The target is a ComN-like post-transcriptional regulator from Alicyclobacillus, possibly a single domain of it, and the binder is a nanobody. Residues are numbered sequentially along each chain, with no antibody scheme.

Target sequence: MDPFQLPSIAEHKAAILDLCRAKIEEFKLLGYDQVDFDEFWSYIESKVRFGIQLHELVELILSVRITDYMNYLTVNAYRQLDGGFGEPSRS

Starting design: EVQLVESGGGLVQPGGSLRLSCVGSGRPLSLYFMGWYRQAPGQEPEFLARIINPDDIKYADSVKGRFTISRDLAKSTVYLQMDYLKPEDTAVYYCNAESILTEREAWGQGTQVTVSS

Predicted starting complex, target first:
Amino acid sequence: MDPFQLPSIAEHKAAILDLCRAKIEEFKLLGYDQVDFDEFWSYIESKVRFGIQLHELVELILSVRITDYMNYLTVNAYRQLDGGFGEPSRS
Amino acid sequence: EVQLVESGGGLVQPGGSLRLSCVGSGRPLSLYFMGWYRQAPGQEPEFLARIINPDDIKYADSVKGRFTISRDLAKSTVYLQMDYLKPEDTAVYYCNAESILTEREAWGQGTQVTVSS
Repeated sequence: MDPFQLPSIAEHKAAILDLCRAKIEEFKLLGYDQVDFDEFWSYIESKVRFGIQLHELVELILSVRITDYMNYLTVNAYRQLDGGFGEPSRS
Repeated sequence: EVQLVESGGGLVQPGGSLRLSCVGSGRPLSLYFMGWYRQAPGQEPEFLARIINPDDIKYADSVKGRFTISRDLAKSTVYLQMDYLKPEDTAVYYCNAESILTEREAWGQGTQVTVSS
């Protein structure tokens, strides 16, 4: 480990991305192959309220359970984060 | 989506101080790098400072020791305290929000800082 590469989120973006991809692959193995990265990341964002250290972010990503993620999608019934809806349905 | 609005620019004498503010809205910004850039006429934008956490800050060498970035996540606001200002600091200052992993990025409209006697 290079001592001039401080343990910061900025310097570990590729590793954080790989963890997210590994988690999404885990979801695919559990039968959920339609996980959108932006929606997954929005879920992670929803779990962070005040700053987060790198190790805490890693632990959060690794600890995501598919049932909790699916519940988040159900409660958050809008797909507006990906811009896919043209108009909301009435009633 | 993310909207950023800068304020606090103006005219200041050399050696003076200004504090810039940038208020964000539209999305939670907890996992965004918040930063400041500046651009003088005819030059490329210059990175100044970036923050995600109080212990995860980067400064450009040109401003280290004179500028201080800070962030209030509860108010969705990032600040740039600028001390010992020089005429070379004259520029339009832009606030930036960059998602740590997605392609989401937003820029403010800019605020003019002029350092002149």

The nanobody begins with CDR1 against the target's helix around W41 and E45 and the loop that follows, CDR2 beside target G51 and I52, and CDR3 between W41 and the helix carrying K13, I16 and L17. Every structure here is computed, and every verdict on binding comes from a prediction, not a measurement. Each design carries a mutation in the template, the best binder so far, and is compared with it.

Would you rate L to G at position 31 as positive, negative or null for affinity? Strongly negative, by prediction. This CDR1 leucine nestles among target W41, I44, E45 and V48, and with glycine the binder has no reliable placement. Removing the side chain probably leaves a largely hydrophobic patch unfilled.

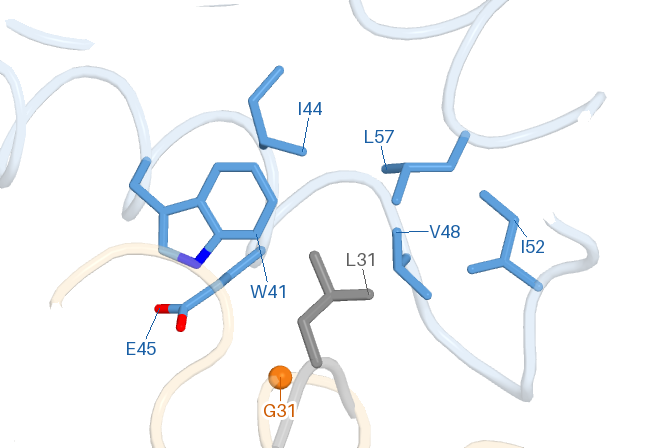
L to G at 31, overlaid on the template's pose near target W41, I44, E45 and V48, with the old side chain gray, the new residue orange and the target blue. Throughout, dashed lines are the polar contacts of just the one model drawn; some don't hold up in repeat predictions, and the text doesn't count them.

Is L to Q at position 101 a mutation you would regret ordering? Probably, as predicted binding falls sharply. The CDR3 leucine lies against target K13, I16, L17, F37 and W41, while the glutamine design finds no dependable pose. A polar amide seems a poor fit for such greasy surroundings.

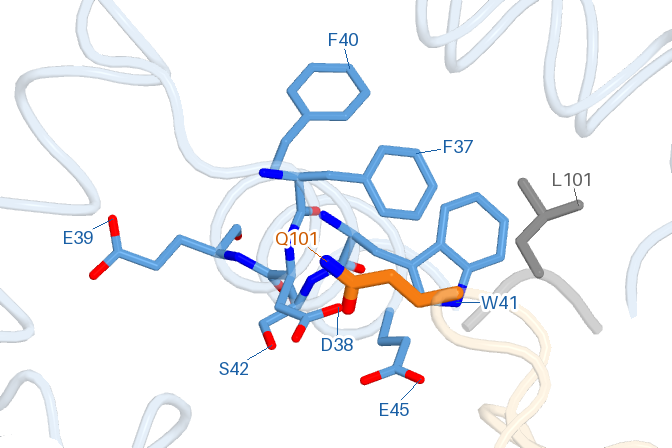
L to Q at 101, overlaid on the template's pose near target F37 and W41.

Is binding preserved, improved or reduced after S to G at position 30? Improved, the prediction says. Serine touches target V48 and hydrogen-bonds to its backbone, whereas glycine only grazes it, and binder L101 also loses touch with target F37. Those losses do not explain a gain, though glycine may let CDR1 bend more comfortably. This design becomes the template.

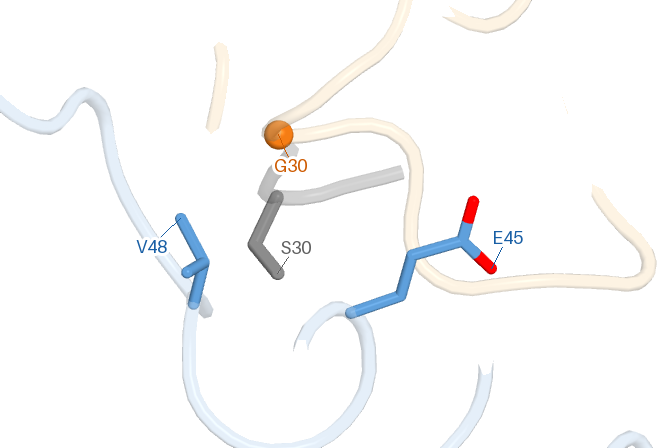
S to G at 30, beside target E45 and V48.

Forgive a basic question, but what does R to L at position 50 do to affinity? It is predicted to reduce it greatly. The CDR2 arginine merely brushes target A10, yet the leucine design cannot be placed with confidence. So faint a contact hardly accounts for that, and the arginine may instead support the nanobody's own structure.

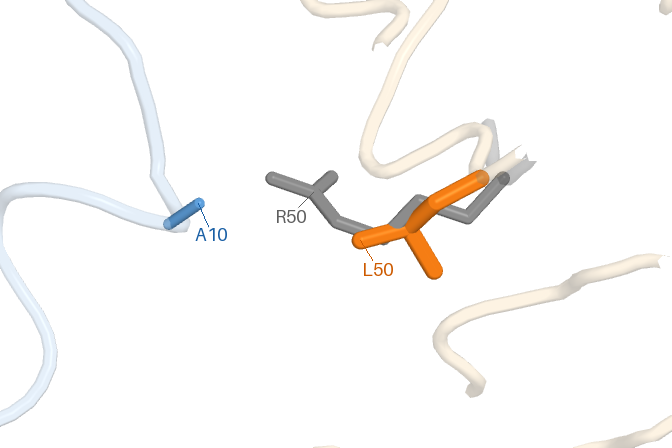
R to L at 50, overlaid on the template's pose near target A10.

Is it true that G to I at position 26 strengthens binding? No, modelled binding is far weaker. This glycine has no lasting contact with the target, but isoleucine leaves the pose uncertain. The contacts offer no reason; perhaps CDR1 needs a backbone turn that a branched residue resists.

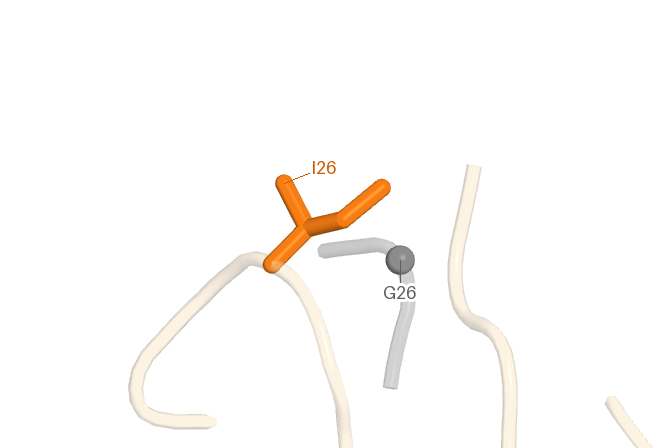
G to I at 26, with no target residue near enough to show.

Does F to Q at position 33 raise binding? It doesn't; the prediction drops steeply. In the template, this CDR1 ring rests against target A10 and K13, and with glutamine no convincing complex emerges. A flexible amide probably cannot replace that broad nonpolar face.

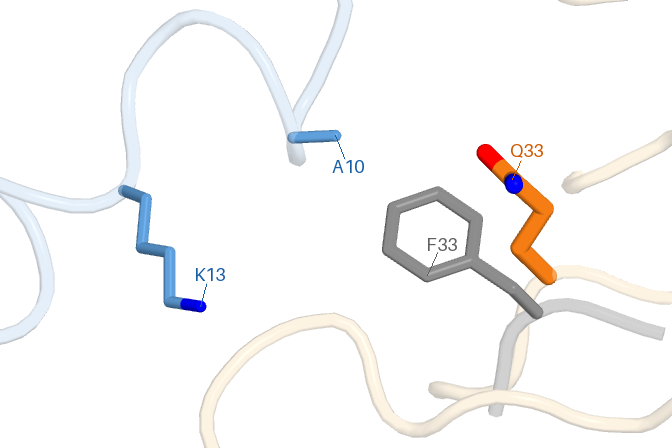
F to Q at 33, beside target A10 and K13.

How about F to N at position 33: positive, negative or null? Most likely very negative. Asparagine also fails to give a trustworthy pose in place of the ring's contacts with target A10 and K13. Amides of both lengths fare badly, which suggests a need for bulk or hydrophobicity here.

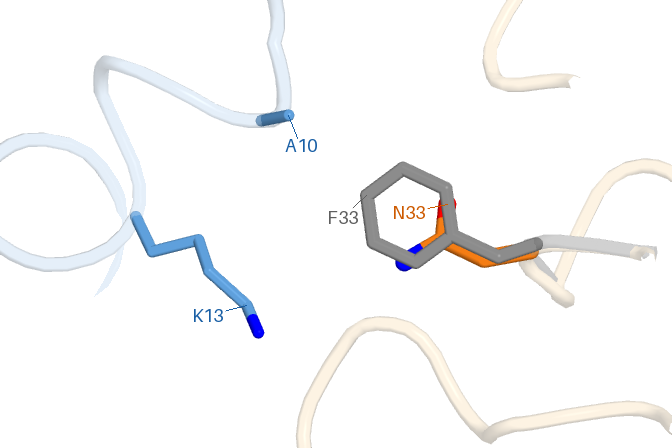
F to N at 33, overlaid on the template's pose near target A10 and K13.

Would you regret ordering L to I at position 31? Not really, since predicted binding is about the same. Isoleucine keeps the template's contacts with target W41, V48 and L57, and trades I44 and E45 for I9. Binder R27 loses its salt bridge to target E45, while binder Y32 meets E45 instead. Another branched hydrophobe appears to serve about as well, and the template keeps leucine.

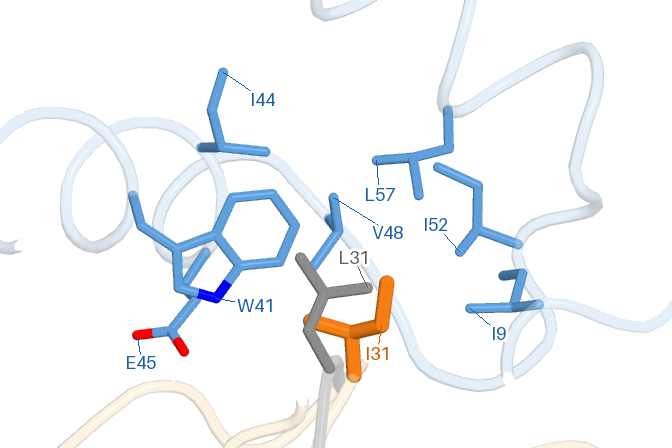
L to I at 31, among target I9, W41, I44, V48 and L57.

With L to V at position 101, is binding preserved, improved or reduced? Reduced, in the model. Valine still reaches target I16, L17 and W41 but misses K13. The pose shifts, and binder I100 leaves W41, although binder E103 gains a salt bridge to K13. Taken with the glutamine result, this suggests the site needs length as well as nonpolar character.

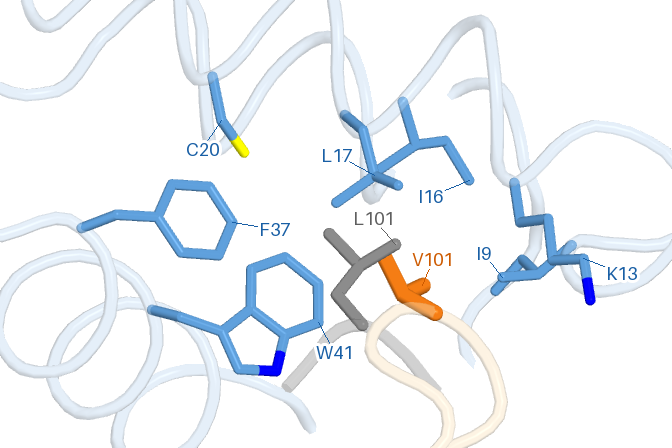
L to V at 101, among target K13, I16, L17 and W41.

What does P to Y at position 28 do to affinity? It is expected to leave it much as it was. Proline lies against target E45, whereas tyrosine, in a shifted pose, spreads over V48, R49, F50 and I52. Binder R27 loses its bonds to target S42 and E45, and binder L31 parts from W41. Gains and losses may simply cancel, and proline stays.

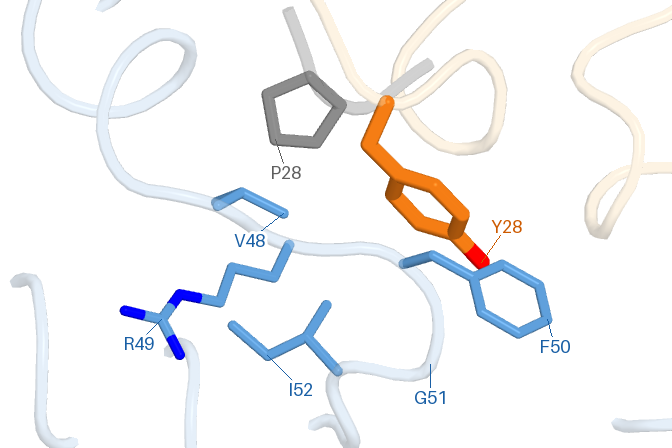
P to Y at 28, with the old binder overlaid on the new pose near target V48, R49, F50 and I52.

True or false: does D to G at position 56 strengthen binding? False, as computed binding is much weaker. The CDR2 aspartate hydrogen-bonds to target S8 and the backbone of I9 and A10, and without it the pose is unresolved. A carboxylate suits the exposed backbone amides at the start of a helix, so it probably anchors this edge.

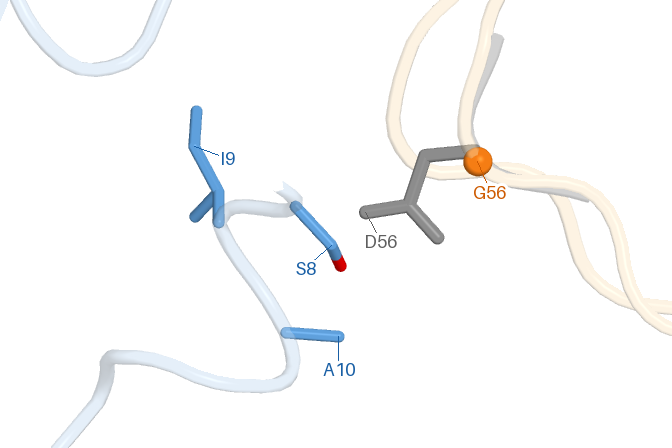
D to G at 56, overlaid on the template's pose near target S8, I9 and A10.

Can you say whether I to F at position 52 raises binding? It does, by a large predicted margin. The CDR2 isoleucine scarcely reaches target I9, while phenylalanine settles against both I9 and the target's own I52. Binder F33 also meets I9, and binder L101 regains target F37. The larger ring appears to fill a hydrophobic gap. This design becomes the template, with G30 retained.

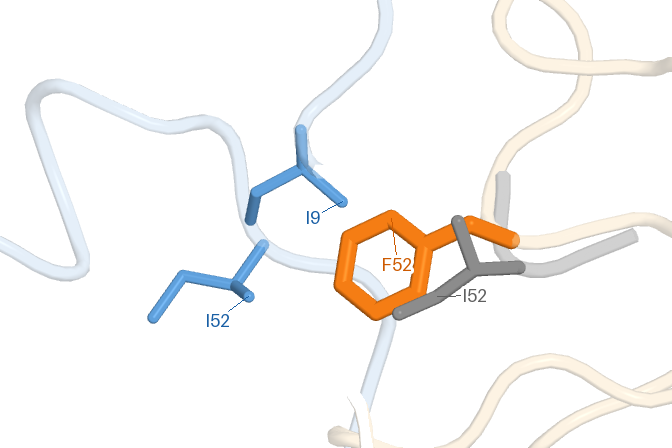
I to F at 52, beside target I9 and I52.

Is L to M at position 31 positive, negative or null for affinity? Heavily negative, most likely. Methionine keeps target W41, E45, V48 and L57 but loses I44, and new contacts elsewhere do not compensate. Isoleucine lost I44 without a penalty, so the likelier cause is that a flexible, unbranched chain fills this patch less snugly.

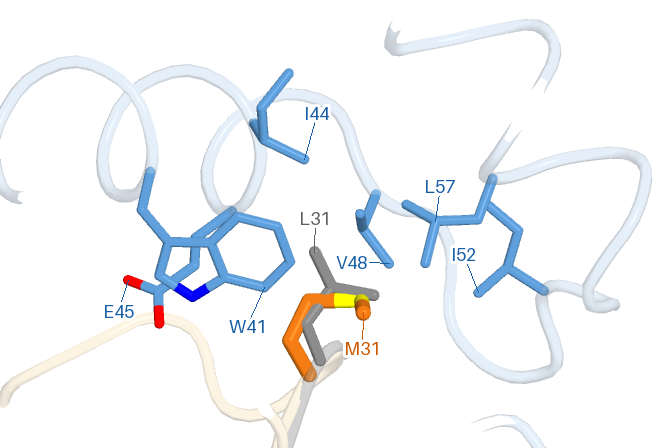
L to M at 31, among target W41, I44, E45, V48 and L57.

Is L to S at position 31 an order you would regret? Probably, because expected binding is far worse. Serine hydrogen-bonds to target E45 and still touches V48, but gives up leucine's hold on W41, I44 and L57. A polar bond seems a poor exchange for that buried hydrophobic surface.

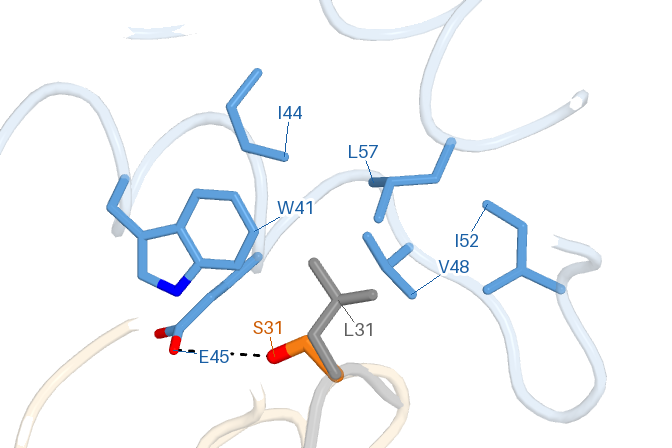
L to S at 31, among target W41, I44, E45, V48 and L57.

Does S to L at position 99 preserve, improve or reduce binding? It reduces it severely, by prediction. The CDR3 serine only skims target W41 and E45, and leucine presses against both. Meanwhile binder P28 loses E45, T102 loses W41, and F33 loses target I9. The added bulk may displace neighbours that were already well seated.

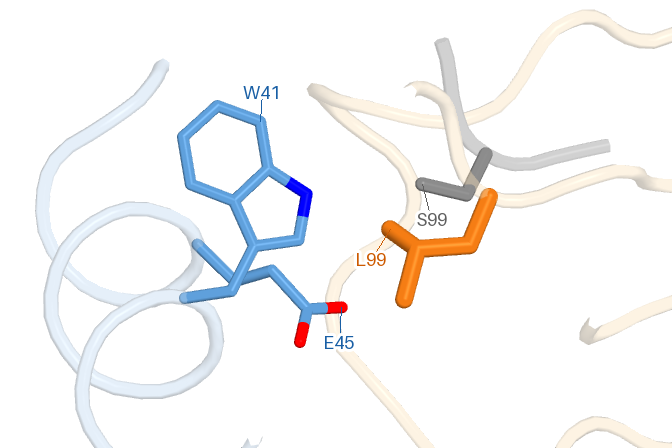
S to L at 99, beside target W41 and E45.

And what does I to Y at position 100 do to affinity? It lowers the predicted affinity. Tyrosine keeps isoleucine's contacts with target I9 and W41, reaches K13 and I16, and hydrogen-bonds to the backbone of I9 and K13. However, binder F33 loses I9 and binder P28 loses target E45, so accommodating the ring may cost more than it brings.

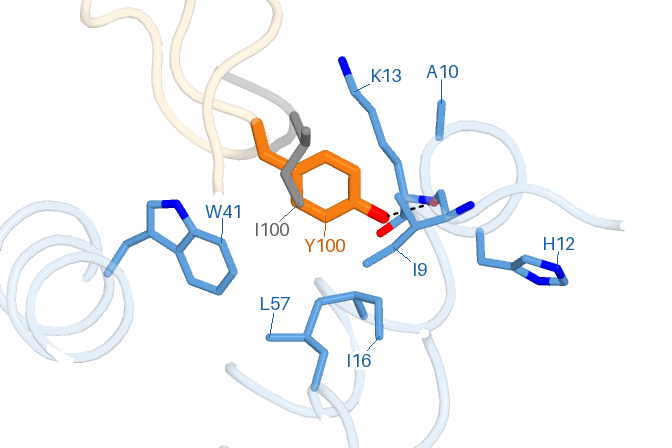
I to Y at 100, among target I9, K13, I16 and W41.

Is it true or false that G to H at position 30 strengthens binding? False; the model has it weakening. Glycine hardly meets target V48, while histidine leans on V48, R49 and F50. Binder L31 loses target I44, and binder P28 loses E45. Since serine also trailed glycine, a side chain here may hinder the seating of CDR1.

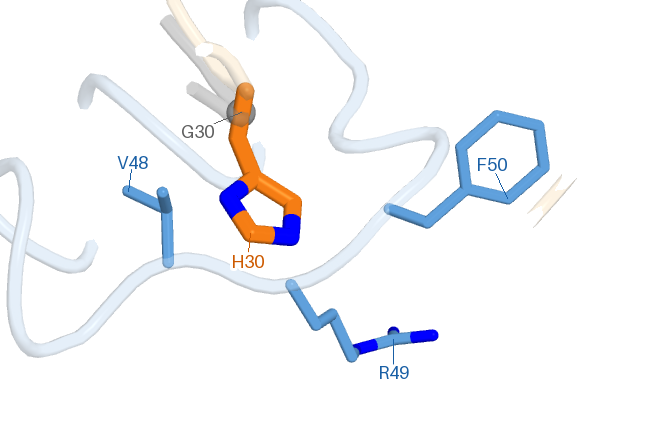
G to H at 30, beside target V48, R49 and F50.

Does S to T at position 99 raise binding? It doesn't; predicted binding falls a long way. Threonine turns serine's glancing contacts into hydrogen bonds with target W41 and E45, and binder R104 gains a salt bridge to E45. Yet binder L101 loses target F37, and binder P28 loses E45. As with leucine, extra bulk seems to unsettle the neighbours, though these changes only partly explain so large a drop.

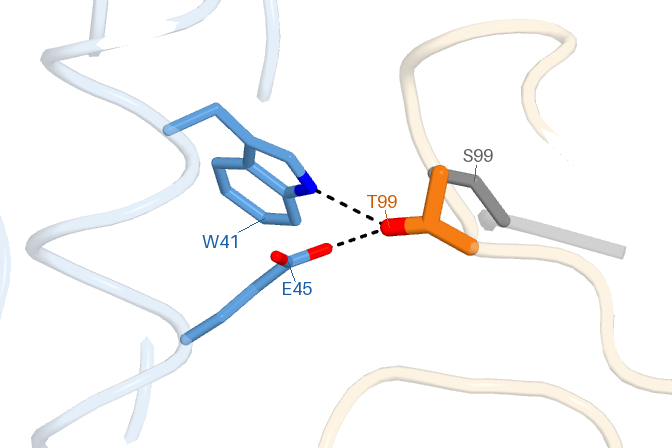
S to T at 99, beside target W41 and E45.

The best design overall carries S to G at position 30 and I to F at position 52. It is predicted to bind far better than the starting design, with a confidently modelled interface.

Final design: EVQLVESGGGLVQPGGSLRLSCVGSGRPLGLYFMGWYRQAPGQEPEFLARIFNPDDIKYADSVKGRFTISRDLAKSTVYLQMDYLKPEDTAVYYCNAESILTEREAWGQGTQVTVSS

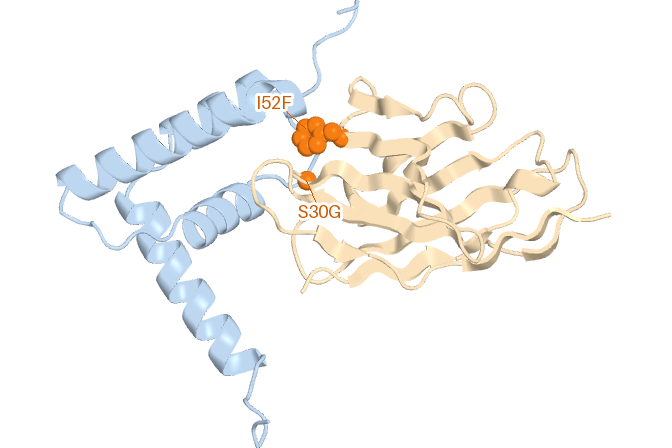
The whole final complex, with the target pale blue, the binder pale orange and the mutated side chains as orange spheres.

For this target, the predictions favor well-fitted hydrophobic side chains around its I9 and W41. On the binder, that means leucine at 31, where isoleucine was tolerated, and leucine at 101, reaching toward target I16, L17 and F37. It also means phenylalanine at 33 over target I9 and A10, phenylalanine at 52 against target I9 and I52, and isoleucine rather than tyrosine at 100. At the polar edge, they favor aspartate at 56 beside target S8. Binder R27 pairs with target E45, although some designs lose that bridge with no net predicted cost.

The predictions also favor keeping the binder's G26, G30, R50 and S99, despite how little they touch the target. They argue against polar replacements at 31, 33 and 101, methionine at 31, a shorter chain at 101, and added bulk at 30, 99 or 100. Extra contacts seem to pay off when they fill a gap, as at 52, and leave the neighbouring residues seated.